The binder covers a patch of β-strands and adjoining loops on the CGEA protein of Bacillus, a surface where valine, isoleucine and phenylalanine side chains lie among glycines and several charged residues. It is a 93-residue minibinder that faces this patch with a sheet of its own. All structures and binding outcomes described here come from a predictive model, and none has been measured experimentally.

Target sequence: MFLWICKSSICRQFSNIPLGTIITVVGKSGFVYGPAKLTNFNKKTGIVTLEEEALPSPNVTNVIQINCKCVESIITAKD

Starting binder sequence: DDFLFQLTIKIKSPKNNVIVKALQLSSGTFVLNIQLNSNVVPFRAKSAREILDFFRKEIEKARKISPDGARLMQEAYEKLEREFIKNGLLPPQ

Folding the sequences together gives this model.
């Protein structure tokens, strides 16, 4: 894995976020994903997996997969 | 990146589900997503006023198709406006 993948600073940012963190992602097209739990980031493919925080409904699990190159902003819930 | 403001509003009726997400990014840019059922409309603006103006136009479009959906959108609009005022993004009333 070499630095040309790291030219996208937003993709590199995902590598620094601990899995399990609640984040909100704004895509380049303007769609907002989250707040949701970051459950995976595949550094080779750039695929980010978000899971919507657990709901009391037993039949609702929202899994969102986004290419990190399509992300404009990452918002973390920290002070 | 950090954010200056983030709000998610969820309003349901027996027939309709409205989800509104509003954010102000650290750059100052506002991001709005208006969801009525499965339909999501994204919007970006430089001010809270522009966000509310766009939202009002979307409510008028929805009234032609789904009066109940538009009613829920109006409730979300009013909550968003109150939160913008509370956070100093709009002048009081």
């Amino acid at each position: 894995m070499f630095l040309w993948i790291c030219k996208s600073s937003i993709c590199r940012q995902f590598s620094n976020i601990p899995l399990g963190t609640i984040i909100t992602v704004v895509g380049k097209s303007g769609f907002v994903y989250g707040p949701a739990k970051l459950t995976n980031f595949n550094k080779k493919t750039g695929i980010v997996t978000l899971e919507e925080e657990a709901l009391p409904s037993p039949n609702v699990t929202n899994v969102i997969q986004i290419n990190c190159k399509c992300v404009e902003s990452i918002i973390t819930a920290k002070d | 990146d950090d954010f200056l403001f983030q709000l998610t509003i969820k309003i349901k009726s027996p027939k309709n589900n409205v989800i509104v997400k509003a954010l102000q990014l650290s750059s100052g840019t506002f991001v709005l997503n208006i969801q009525l059922n499965s339909n999501v409309v994204p919007f970006r603006a430089k001010s809270a006023r522009e966000i509310l103006d766009f939202f009002r136009k979307e409510i008028e479009k929805a009234r032609k198709i789904s009066p109940d959906g538009a009613r829920l959108m109006q409730e979300a609009y009013e909550k968003l406006e109150r939160e913008f005022i509370k956070n100093g993004l709009l002048p009081p009333q």

Each candidate is made from and compared with the working design, the best sequence up to that point.

The N33Y candidate is set against the starting design, and its predicted binding is far inferior. In the binder's third strand, N33 hydrogen-bonds to the backbone of target G30 and V32 and rests against target F31 and V32. With tyrosine, the model cannot place the binder reliably, probably because the large ring cannot reproduce the short amide's bonds.

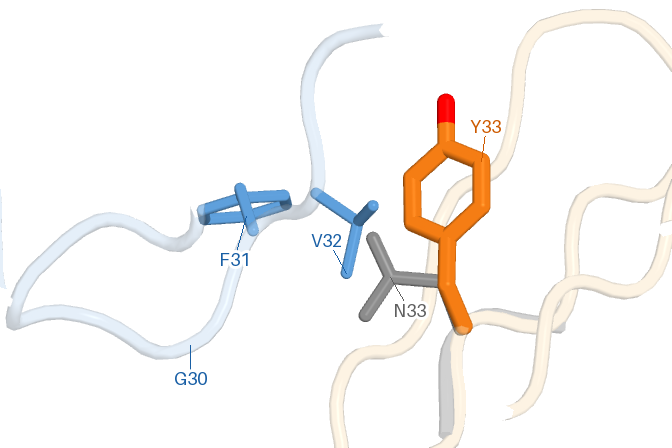
N33Y is overlaid on the earlier pose beside target G30, F31 and V32, with the old side chain gray, the new one orange and target residues blue. Only one of the repeated predictions is pictured each time, with dashes for its possible hydrogen bonds; only those that persist from model to model count as bonds in the text.

The P42K candidate is predicted to engage the target much less strongly than the working design. P42, in the binder's fourth strand, lies against target G30 and F31, whereas the lysine variant has no dependable pose. A compact ring plausibly suits this spot better than a long, charged chain.

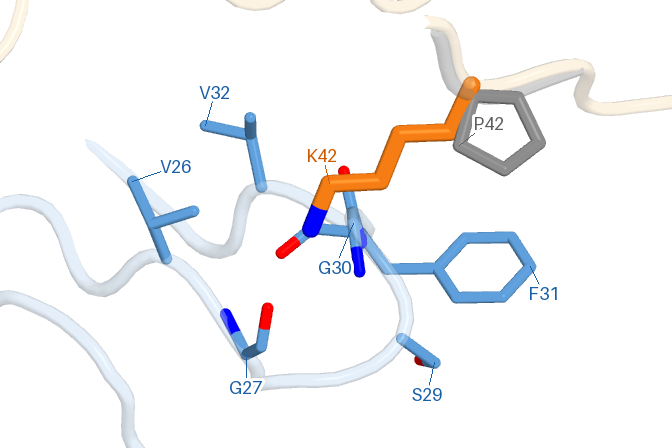
P42K is overlaid on the earlier pose near target G30 and F31.

Given Q6L and D68E, the model expects essentially unaltered binding, and neither is kept. In the binder's first strand, L6 only grazes target T24, to which Q6 hydrogen-bonds. Binder position 68, in the second helix, has no lasting target contact in either form. Binder L23 gains packing against target V26, which may offset the lost bond.

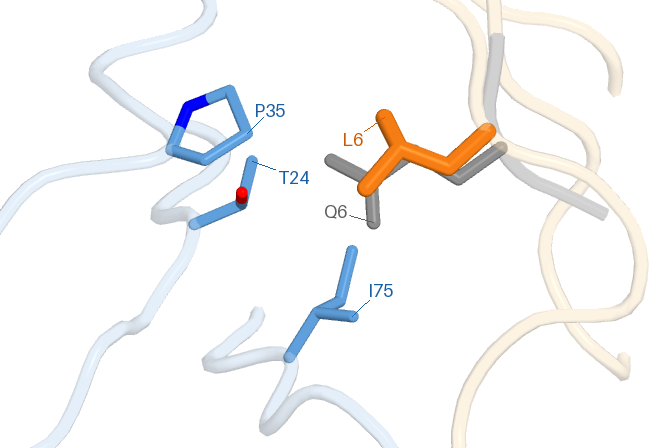
Q6L is shown with target T24, P35 and I75.

With L23R and L25K, predicted binding falls far below that of the working design. In the binder's second strand, L23 sits against target V32, and L25 brushes target V26, S73 and I75. The variant cannot be positioned with confidence. Two positive charges are probably costly against this largely nonpolar surface, although their effects are not separated.

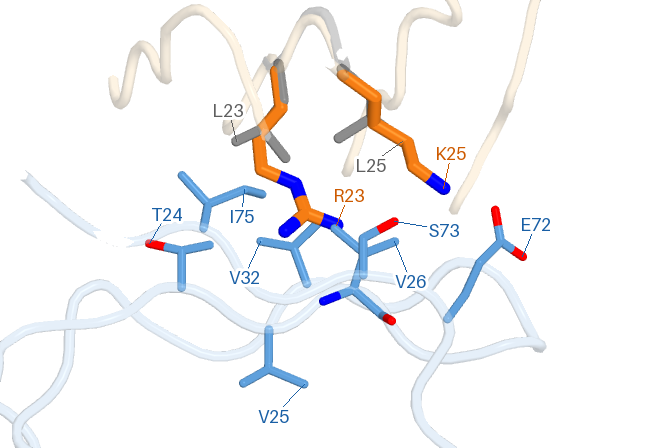
L23R and L25K are overlaid on the earlier pose near target V26, V32, S73 and I75.

The K21Y candidate engages the target far less strongly in the model. K21, in the binder's second strand, leans on target V32 and hydrogen-bonds to the backbone of target G34. Tyrosine yields no reliable arrangement, suggesting that its rigid ring cannot replace a flexible hydrocarbon stem tipped with a hydrogen-bond donor.

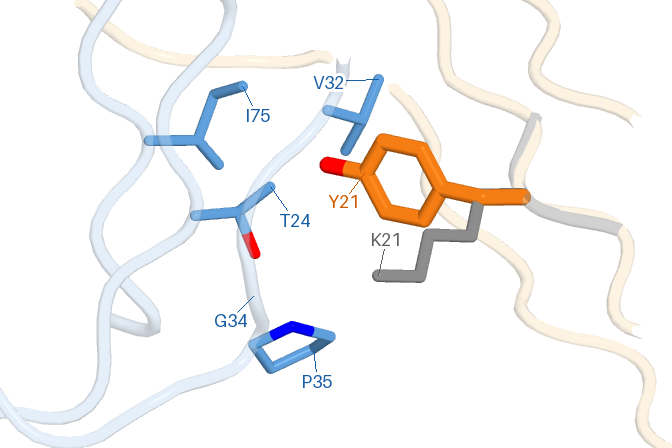
K21Y is overlaid on the earlier pose near target V32, G34 and P35.

For K10M with R44M, the model expects greatly diminished binding. K10, in the binder's first strand, has no persistent target contact, while R44, in the fourth, bonds to the backbone of target G27 and K28 and forms a salt bridge with target E72. The variant's placement is uncertain. Losing the arginine is the likelier cause, but the pair does not isolate it.

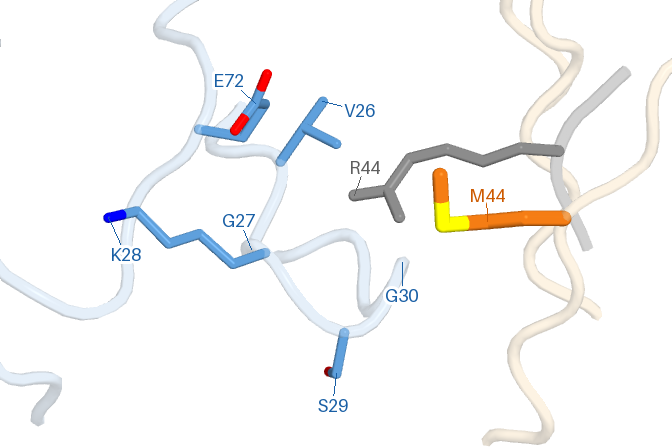
R44M is shown with target G27, K28 and E72.

When F3E and P42A are set against the working design, predicted binding is far inferior. F3, in the binder's N-terminal loop, contacts target I75, and binder P42 covers target G30 and F31. No trustworthy pose remains after substitution. A charge beside isoleucine, loss of the proline ring, or both could be responsible.

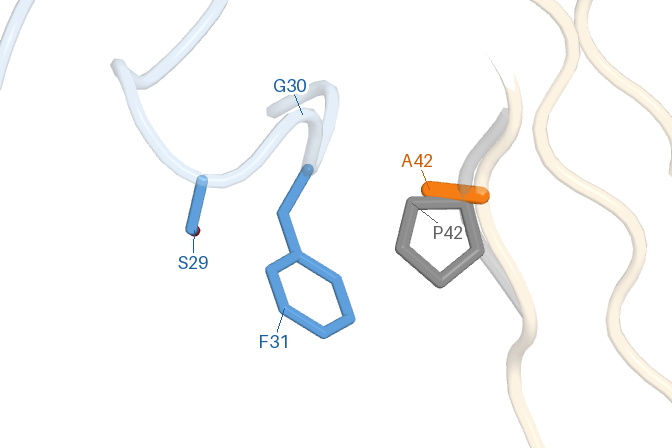
P42A is overlaid on the earlier pose near target S29, G30 and F31.

The F3A candidate is predicted to engage the target more strongly and becomes the working design. Alanine still packs against target I75, and binder D1 adds a backbone-to-backbone hydrogen bond with target T76 to its existing one with target I74. The smaller side chain may let the binder's N-terminus settle along the target chain.

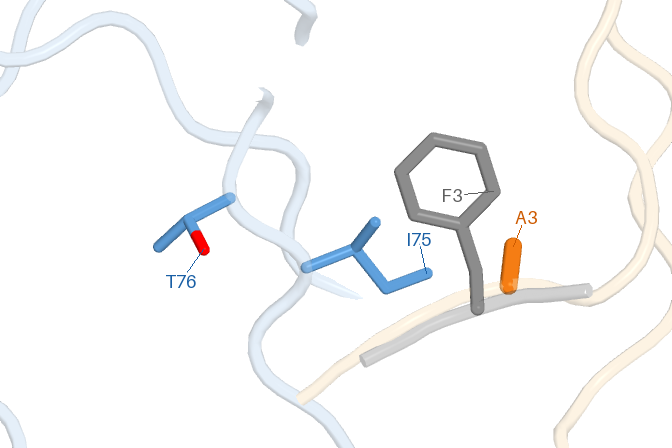
F3A is shown with target I75 and T76.

Given K10H, expected binding is about the same, so lysine stays. Histidine makes a glancing contact with target L55, where lysine has no steady one, and this apparently adds little at the edge of the interface.

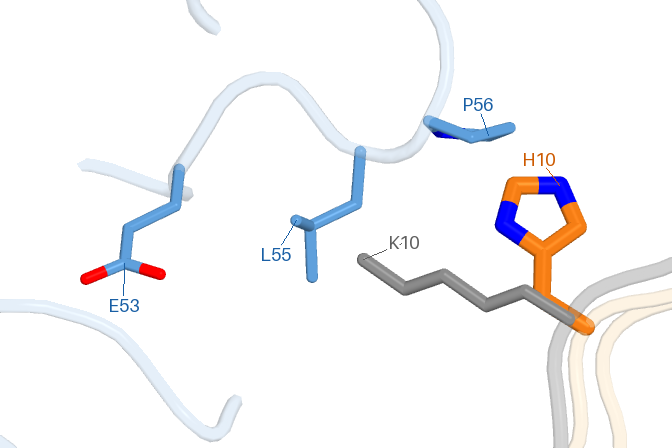
K10H is shown with target E53, L55 and P56.

The candidate combining D2N and T29E is superior to the working design in predicted binding, and both substitutions are carried forward. In the binder's N-terminal loop, D2 skims target T76, while N2 skims target I75 as well. In the third strand, T29 has no stable contact, and E29 puts a negative charge near target E72, which would ordinarily be unfavorable. These contacts do not explain the gain.

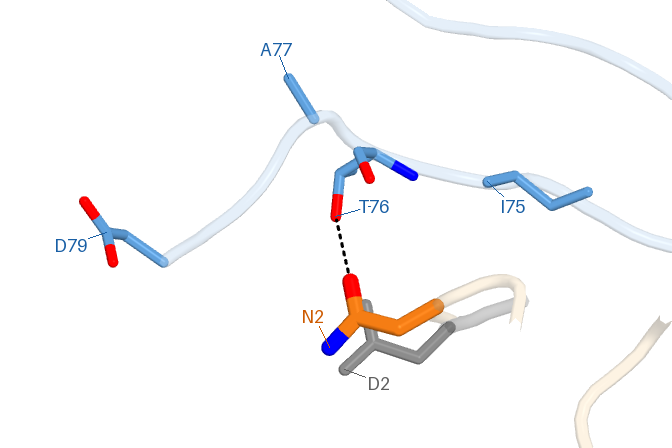
D2N is shown with target I75, T76, A77 and D79.

On this updated background, K21Y is predicted to engage the target much less strongly than the working design. Tyrosine keeps the packing against target V32 but loses the hydrogen bond to the backbone of target G34. Both K21Y candidates thus suggest that packing alone is insufficient here.

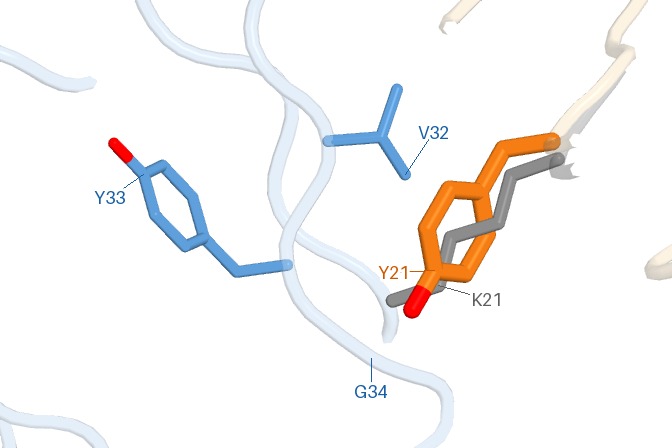
K21Y is shown with target V32, Y33 and G34.

With N2S and Q6G, the model expects diminished binding. Binder S2 retains a faint contact with target I75 but not T76, and binder G6 gives up the hydrogen bond to target T24. Because the Q6L candidate tolerates losing that bond, glycine's missing side chain or its flexibility within a strand may matter more, though N2S could also contribute.

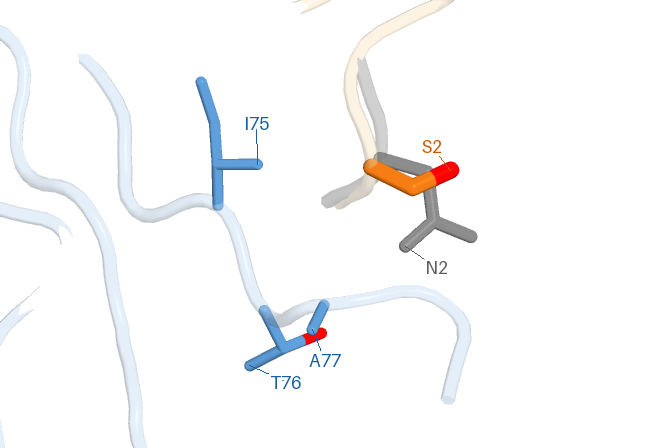
N2S is shown with target I75, T76 and A77.

The N33L candidate, compared with the working design, has far inferior predicted binding. Leucine is close to asparagine in size but has no side-chain groups to bond with the backbone of target G30 and V32, and the model finds no convincing placement. Together with N33Y, this points to a need for the amide's hydrogen bonds.

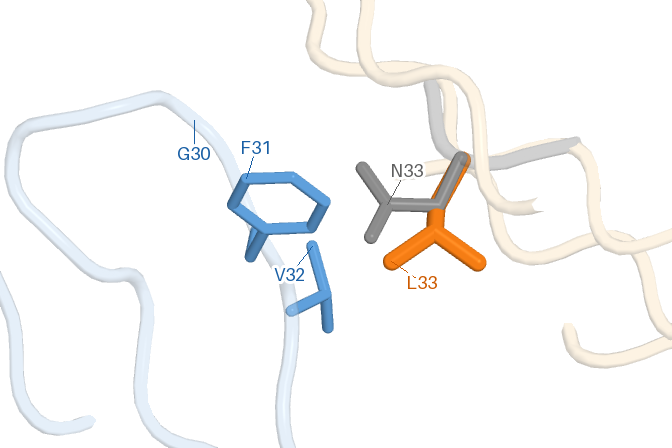
N33L is overlaid on the earlier pose beside target G30, F31 and V32.

The candidate carrying N2T and N17Y engages the target more strongly in the model and becomes the working design. Binder T2 packs against target K78, replacing light contacts with target I75 and T76. In the binder's second strand, Y17 rests on target P56, whereas N17 has no regular partner. Binder I19 also gains packing with target L55, while binder K12 and K21 gain hydrogen bonds to the backbone of target P56 and V32, respectively. Aromatic rings pair well with proline, so tyrosine may help recruit this target loop, but neither substitution is tested alone.

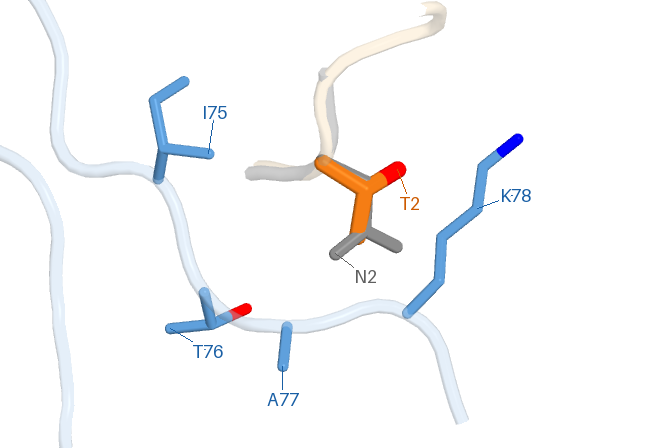
N2T is shown with target I75, T76 and K78.

Given P42S and R44E, the model expects sharply diminished binding. Binder S42 keeps contact with target F31 and hydrogen-bonds to the backbone of target G30. Binder E44 merely grazes target G30, losing arginine's bond to the target G27 backbone and its salt bridge with target E72. Binder E29 also ceases to lie near that glutamate, but any relief is insufficient. Charge reversal is the more apparent liability, although losing proline may add to it.

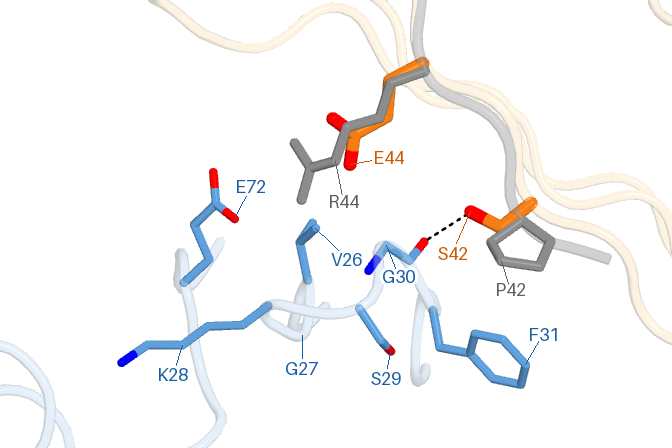
P42S and R44E are shown with target G27, G30, F31 and E72.

Set against the working design, the candidate with E29H and V31T shows inferior predicted binding. In the binder's third strand, H29 removes the like-charge pairing with target E72 and makes no lasting contact, while T31 touches target V26, G30 and V32 as lightly as V31 does. The contacts leave the decline unexplained, though a hydroxyl beside two valines may be unfavorable.

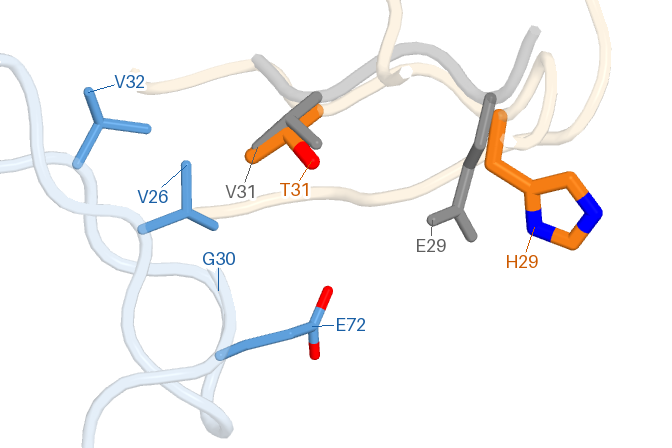
E29H and V31T are shown with target V26, G30, V32 and E72.

The best design overall carries D2T, F3A, N17Y and T29E relative to the start. Its predicted binding is far better than the starting design's, and its interface is modelled with confidence.

Final binder sequence: DTALFQLTIKIKSPKNYVIVKALQLSSGEFVLNIQLNSNVVPFRAKSAREILDFFRKEIEKARKISPDGARLMQEAYEKLEREFIKNGLLPPQ

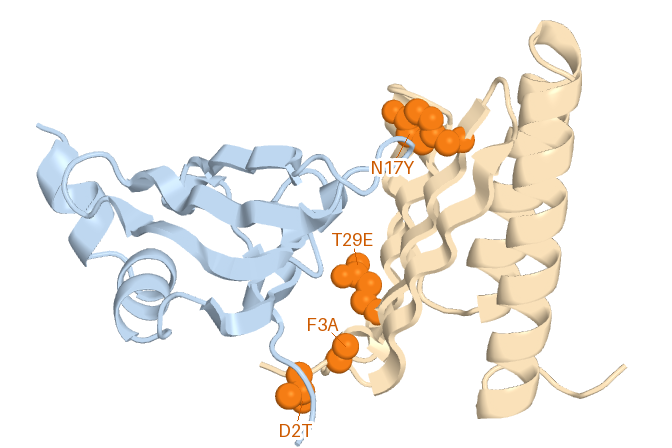
The final complex is shown with the target pale blue, the binder pale orange and side chains that differ from the start as orange spheres.

The predictions favor a binder that hydrogen-bonds to the target's backbone between G27 and G34 while covering target F31 and V32. On the binder, this calls for a short amide at position 33, lysine at 21, compact proline at 42 and, judging from paired substitutions, arginine at 44 to reach target E72 and nonpolar side chains at 23, 25 and perhaps 31. At the margins, they favor a small residue at binder position 3 beside target I75, and the combination of binder T2 and Y17 against target K78 and P56. Binder positions 6 and 10 tolerate leucine and histidine, respectively, where tested, and the value of E29 remains unresolved. The predictions disfavor exchanging the hydrogen-bonding side chains at binder positions 21 and 33 for ones that mainly pack, placing charges against the target's nonpolar patch, and combinations that remove binder R44.